Notebook: a minibinder for the sheet face of holo-[acyl-carrier-protein] synthase

The site poses a mixed chemical problem. Much of it is a greasy, strand-built surface that offers little to hydrogen-bond with except backbone, while one edge carries a lysine and several serines. A binder has to cover the first part with apolar side chains and still suit the polar edge. The target is holo-[acyl-carrier-protein] synthase from a Marinimicrobia bacterium, an enzyme that attaches the phosphopantetheine arm to acyl carrier protein. Every structure and outcome below is a model's computed view of the interface; none is a laboratory measurement.

Target sequence: MIVNEFFIGCDIEDISRFRNKIDGKSNKFLNKIFTKEEQAYCNSKSDPAIHYAGKFCAKEAVVKAIKSSDKNSSVTINQIEIRSSKSGEPVVNFKINIIGICKVSISHTIGHAISMALFFKG

Starting binder, 66 residues: SMSAIEVLLEFAKSLNPEEHAHFPPVLQKQLQKFGVRNLDSISPEKMKEILERAKEEIKKIMEEES

On the target, Phe6, Ile8, Cys10, Met116, Leu118 and Phe120 form the greasy part, and Lys103, Ser105 and Ser107 lie along the polar edge. The binder meets them with two helices and a loop. In helix 1, Ile5 touches Phe120, Leu8 and Leu9 cover Leu118 and its neighbors, Ala12 sits on Met116, and Lys13 lies against Ser105 and Ser107. In helix 2, His20 contacts Cys10, Ile114 and Ser115, Phe23 meets Met116, Pro24 rests on Ile8 and Cys10, and Leu31 reaches Phe6. In the loop, Asn38 hydrogen-bonds to Asn4, and Leu39 covers Phe6 and Phe120.

Round 1. The mutations are valine in place of Leu9, arginine in place of Ala12 and valine in place of His20. Predicted binding is weaker, and the starting design stays the best design so far. Ala12 had been a small residue against the target's Met116, and the model finds no dependable pose for the variant. A likely reason is that arginine brings bulk and charge to a tight, greasy spot, though the three changes cannot be separated.

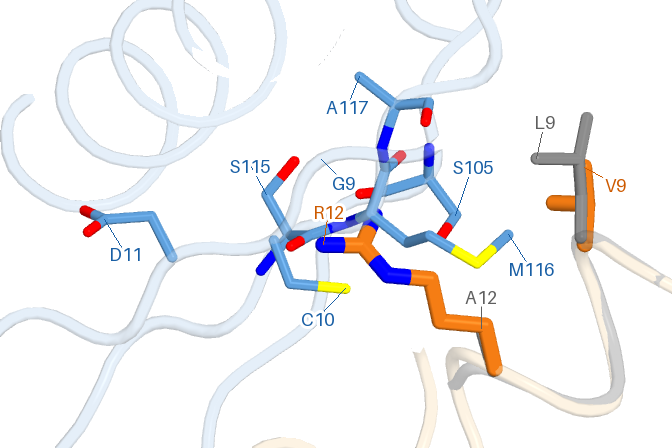
Binder mutations Leu9 to valine and Ala12 to arginine, laid onto the earlier pose, with old side chains gray, new ones orange and target residues blue, including Ser105, Ser115 and Met116. Dashes in these pictures mark polar contacts in a single prediction; the text follows the consensus of the predictions, so the two can differ.

Round 2. Here tryptophan replaces Ala12, threonine replaces His20, isoleucine replaces Leu31 and valine replaces Asp40. The set is predicted to be deleterious and is not carried forward. The contacts of Ala12 with Met116, His20 with Cys10 and Ile114, and Leu31 with Phe6 can no longer be placed with confidence. Tryptophan is uncharged, so size alone may be a problem at position 12, but the other mutations share the blame.

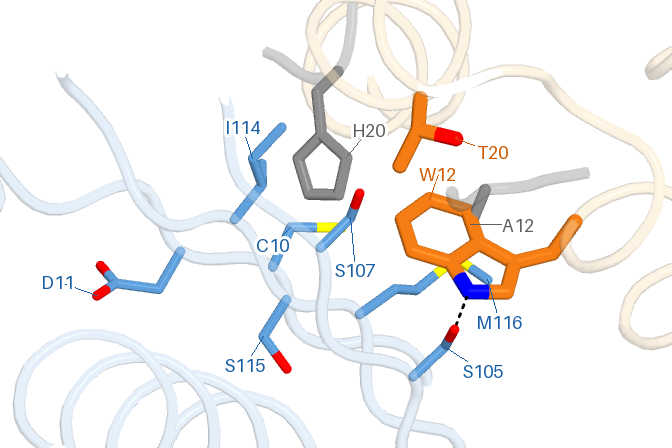
Binder mutations Ala12 to tryptophan and His20 to threonine, near target residues Cys10, Ile114, Ser115 and Met116.

Round 3. Four mutations arrive together: methionine in place of Leu8, isoleucine in place of His20, arginine in place of Pro24 and phenylalanine in place of Leu31. By the model they are neutral overall, so the best design so far is unchanged. The binder shifts on the target. Arg24 hydrogen-bonds through its side chain to the backbone of Phe6, and Phe31 adds Val3 to the Phe6 contact, but Ile20 keeps only Met116 and Pro17 loses Thr109 and Ile114. Gains and losses may roughly cancel.

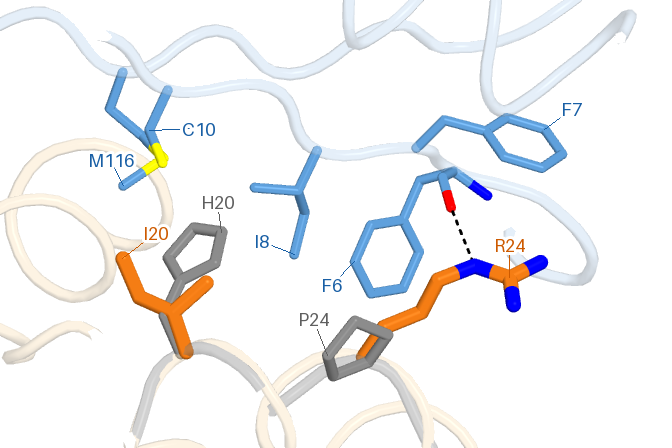
Binder mutations His20 to isoleucine and Pro24 to arginine, with the old binder laid onto the new pose, near target residues Phe6, Phe7, Ile8, Cys10 and Met116.

Round 4. This round puts leucine in place of Lys13, phenylalanine in place of Leu15, aspartate in place of Asn38 and tyrosine in place of Asp40. The variant is less likely to bind, by the model, and is dropped. Lys13 had lain along Ser105 and Ser107, and Asn38 had held a hydrogen bond to Asn4; neither arrangement survives in a trustworthy pose. Leucine offers the serines no polar partner, which may contribute, but nothing here isolates it.

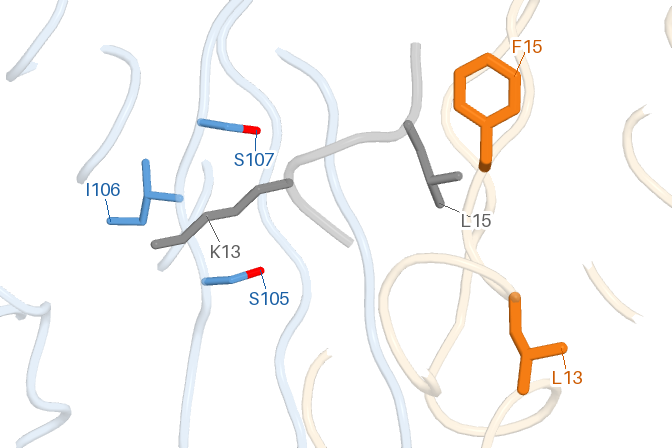
Binder mutations Lys13 to leucine and Leu15 to phenylalanine, laid onto the earlier pose, near target residues Ser105, Ile106 and Ser107.

Round 5. A single mutation, valine in place of Pro24, is tried in helix 2. Computed binding goes up, and the variant becomes the best design so far. Val24 covers the same Ile8 and Cys10 that Pro24 did, while His20 gains Ile12 and Gln28 loses Ile8. Valine keeps the surface apolar, which fits these neighbors, but the contacts alone do not show why it outdoes proline.

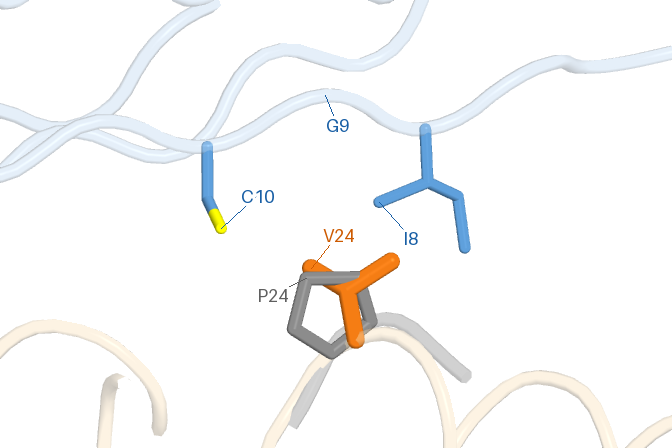
Binder mutation Pro24 to valine, near target residues Ile8, Gly9 and Cys10.

Round 6. Glutamine takes the place of both His20 and Phe23, and tyrosine takes the place of Arg37. Predicted binding is much weaker, and Val24 is kept without these additions. His20 had touched Cys10, Ile12 and Ile114, and Phe23 had touched Met116; the model now has no pose it trusts. Polar glutamines probably pay a price for being buried against such apolar residues, though Tyr37 changes at the same time.

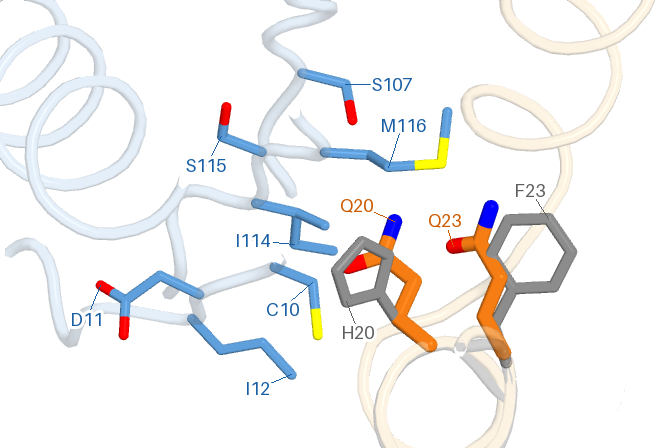
Binder mutations His20 and Phe23 to glutamine, laid onto the earlier pose, near target residues Cys10, Ile12, Ile114 and Met116.

Round 7. Methionine in place of Leu8, phenylalanine in place of His20 and asparagine in place of Asp40 are combined. The set is predicted to be beneficial and becomes the best design so far. Phe20 keeps Cys10, Ile12 and Ile114 and adds Ser115 and Met116. Met8 holds the same Met116 and Leu118 as before, and position 40 has no steady contact before or after. The broad apolar ring at position 20 is the likeliest contributor, but the three were not tested apart.

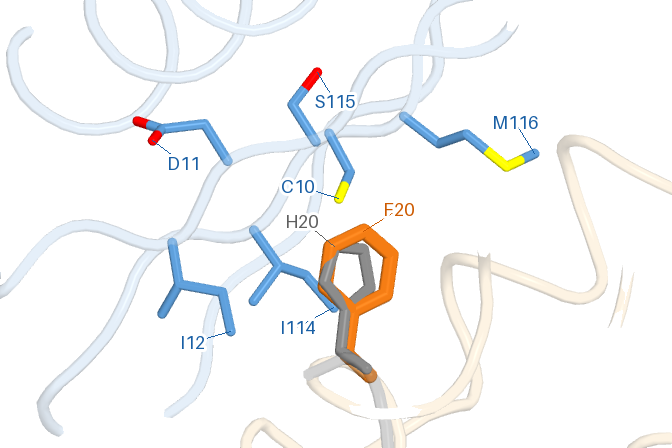
Binder mutation His20 to phenylalanine, near target residues Cys10, Asp11, Ile12, Ile114, Ser115 and Met116.

Round 8. Proline replaces Ile5, near the start of helix 1, and nothing else changes. The variant is more likely to bind, by the model, and is carried forward as the best design so far. Pro5 still touches Phe120. Nearby, Leu9 gains Lys103 and Met116, and Pro17 gains Ile114, while Phe20 loses Ser115. Proline is well tolerated in the first turn of a helix, so it may steady this end without giving up the apolar contact.

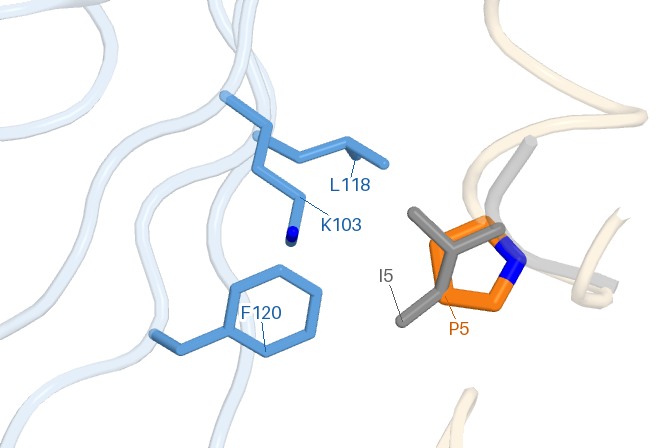
Binder mutation Ile5 to proline, near target residues Lys103, Leu118 and Phe120.

Round 9. Asparagine stands alone in place of Phe23, in helix 2. The mutation is predicted to be strongly deleterious, and Phe23 stays. That residue's contact is with Met116, and with asparagine there the model loses its confident pose altogether. Since this is the only change, the effect belongs to position 23: a small polar side chain is presumably a poor match for methionine.

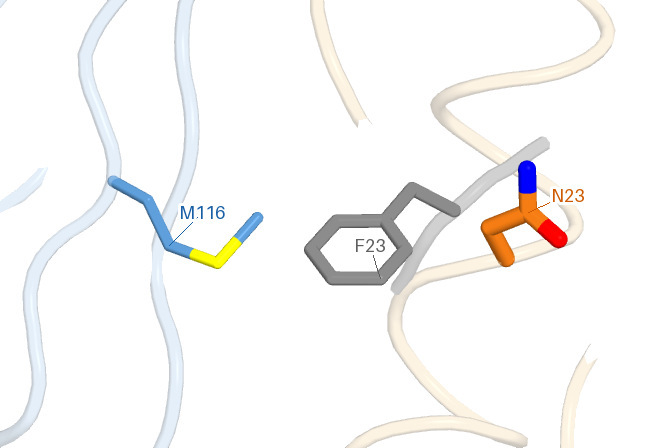
Binder mutation Phe23 to asparagine, near target residue Met116.

Round 10. Aspartate replaces Glu6 in helix 1, again as a lone mutation. Computed binding hardly moves, so the best design so far remains as it was. Glu6 has no steady contact, whereas Asp6 forms a salt bridge with Lys103. The opposite charges suit each other, yet the contacts do not explain why the new bridge brings no predicted gain.

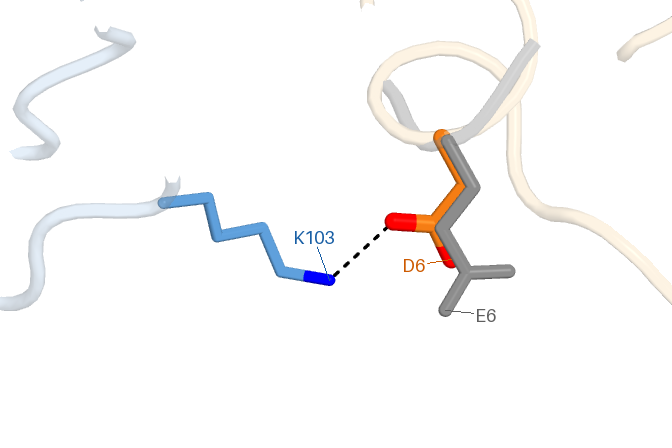
Binder mutation Glu6 to aspartate, near target residue Lys103.

Round 11. Aspartate in place of Ala12, isoleucine in place of Lys13 and alanine in place of Val36 are tried together. Predicted binding drops sharply, and none is kept. Ala12 on Met116 and Lys13 along Ser105 and Ser107 both lose their reliable placement; Val36 had only grazed Phe6. A charge facing Met116 is a plausible cause, as is the loss of the lysine, and the round cannot choose between them.

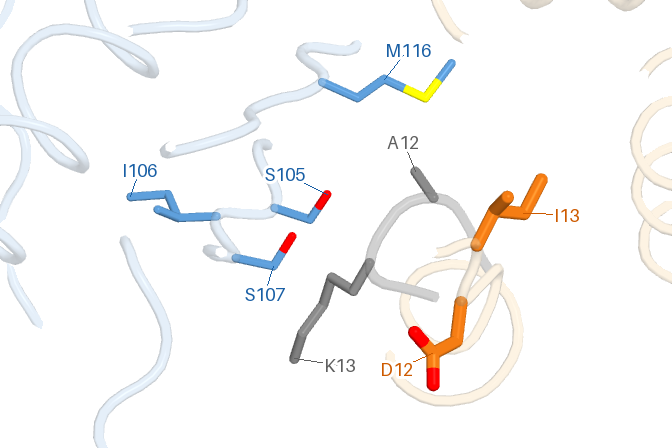
Binder mutations Ala12 to aspartate and Lys13 to isoleucine, laid onto the earlier pose, near target residues Ser105, Ile106, Ser107 and Met116.

Round 12. Lysine alone takes the place of Val24. The model rates the variant far less likely to bind, and valine stays. Lys24 still covers Ile8 and Cys10 and even adds a side-chain hydrogen bond to the backbone of Ile8, so the contact list does not account for the fall. One possible cost is holding a charged group against an apolar patch.

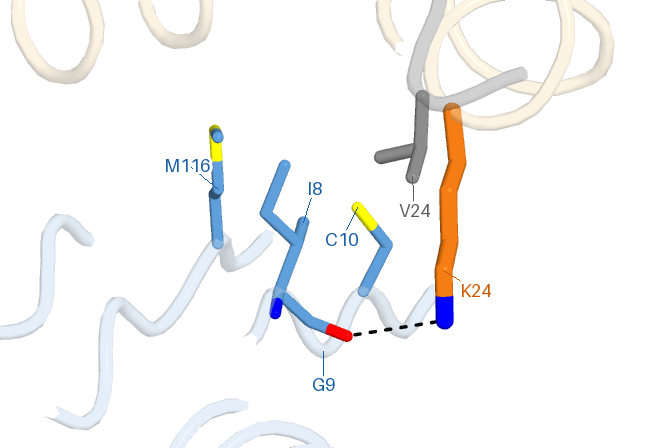
Binder mutation Val24 to lysine, near target residues Ile8, Gly9, Cys10 and Met116.

Round 13. Leucine replaces Met8, isoleucine replaces Phe20, proline replaces Val24 and aspartate replaces Asn40. The combination is predicted to be heavily deleterious, and the best design so far stands. Phe20 had spanned Cys10, Ile12, Ile114 and Met116, and the new set has no convincing pose. Isoleucine is apolar but smaller than phenylalanine and lacks its ring, which may leave this area less well covered; the other three mutations also have a part in the result.

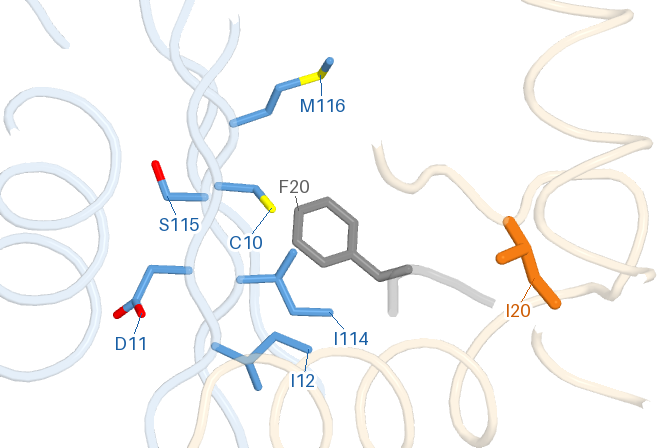
Binder mutation Phe20 to isoleucine, laid onto the earlier pose, near target residues Cys10, Ile12, Ile114 and Met116.

Round 14. Aspartate in place of Glu6, glutamine in place of Ser14, leucine in place of Phe23 and alanine in place of Gln32 come as a group. Predicted binding is stronger, and all four enter the best design so far. Asp6 pairs with Lys103, and Leu23 keeps the contact with Met116. Lys13 gains a backbone hydrogen bond to Ser107, and Phe20 touches Ser115, while Pro17 loses Ile114. Positions 14 and 32 have no steady contact. Leucine remains apolar, which fits Met116, but the gain cannot be assigned to any one mutation.

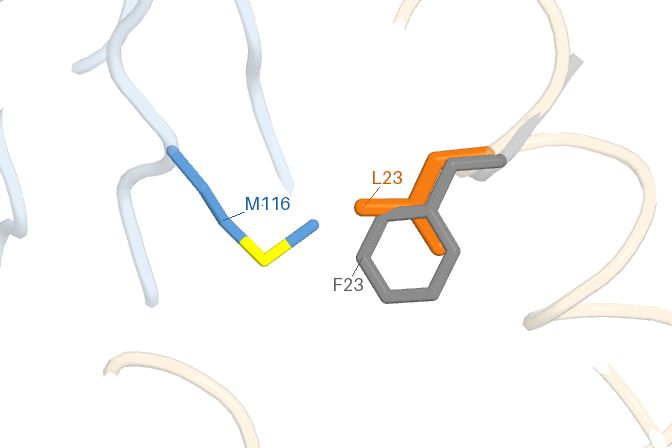
Binder mutation Phe23 to leucine, near target residue Met116.

Round 15. The mutations are asparagine in place of Ser3, lysine in place of Val24 and threonine in place of Gln28. Together they make binding far weaker in the prediction, and they are left out. Val24 had covered Ile8 and Cys10, while Ser3 and Gln28 only brushed Lys103 and Ile8. The pose is now uncertain. Lysine's charge against the apolar patch is again a reasonable suspect, in line with its result alone.

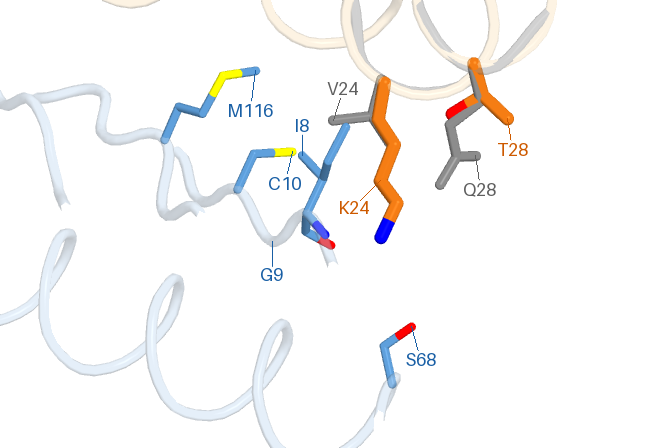
Binder mutations Val24 to lysine and Gln28 to threonine, laid onto the earlier pose, near target residues Ile8, Gly9, Cys10, Ser68 and Met116.

Round 16. Aspartate replaces Ala12, tyrosine replaces Arg37 and tryptophan replaces Asn38. The set is predicted to be severely deleterious and is not carried forward. Ala12 had sat on Met116, whereas Arg37 and Asn38 made only glancing contact around Phe6. No reliable pose remains. The acidic group facing Met116 may matter most, but the loop mutations are not ruled out.

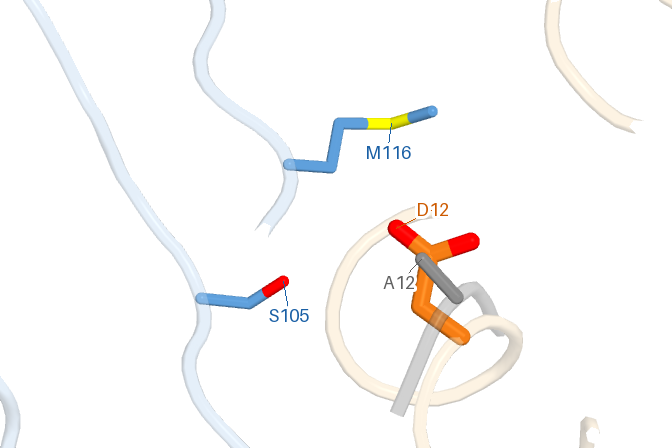
Binder mutation Ala12 to aspartate, laid onto the earlier pose, near target residues Ser105 and Met116.

The best design overall is therefore the one from round 14. It carries Pro5, Asp6, Met8, Gln14, Phe20, Leu23, Val24, Ala32 and Asn40, and its predicted binding is far stronger than that of the starting design.

Final binder: SMSAPDVMLEFAKQLNPEEFAHLVPVLQKQLAKFGVRNLNSISPEKMKEILERAKEEIKKIMEEES

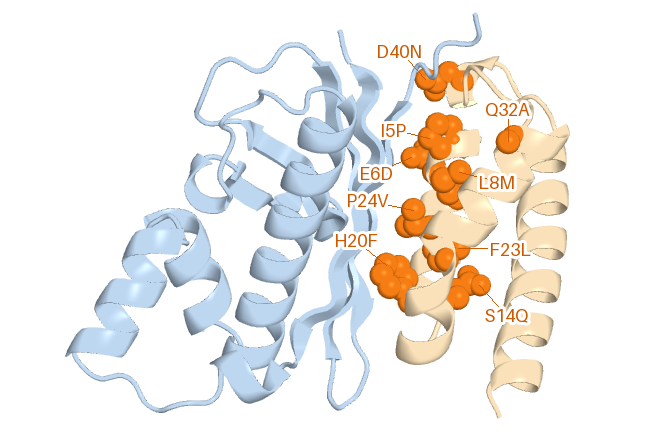
The whole final complex, with the target pale blue, the binder pale orange, and the side chains that differ from the start shown as orange spheres.

What this target wants, as far as the predictions favor anything, is an apolar helical face with a few well-placed polar groups at its edge. The clearest lessons come from mutations made alone. Position 24 favors valine over Ile8 and Cys10, and disfavors lysine there even when the contacts persist. Position 23 needs an apolar side chain against Met116: phenylalanine and leucine both appear in favored designs, while asparagine fails alone. Position 5 favors proline against Phe120.

Other lessons are more tentative because mutations came together. Position 20 seems to want the broad ring of phenylalanine across Cys10, Ile12, Ile114 and Met116; no set placing valine, threonine, isoleucine or glutamine there improves the prediction. Position 12 seems best left as alanine, since every set with arginine, tryptophan or aspartate there is disfavored. Lys13 looks worth keeping beside Ser105 and Ser107, and Leu9, which touches Leu118 and the strand around Ser105, is also best kept. Methionine at position 8 is compatible with Met116 and Leu118, but its own effect is unknown. Asp6 can pair with Lys103, though alone it adds nothing noticeable. What the predictions most consistently advise against is placing polar or charged side chains over the target's greasy center, or crowding the small space at position 12.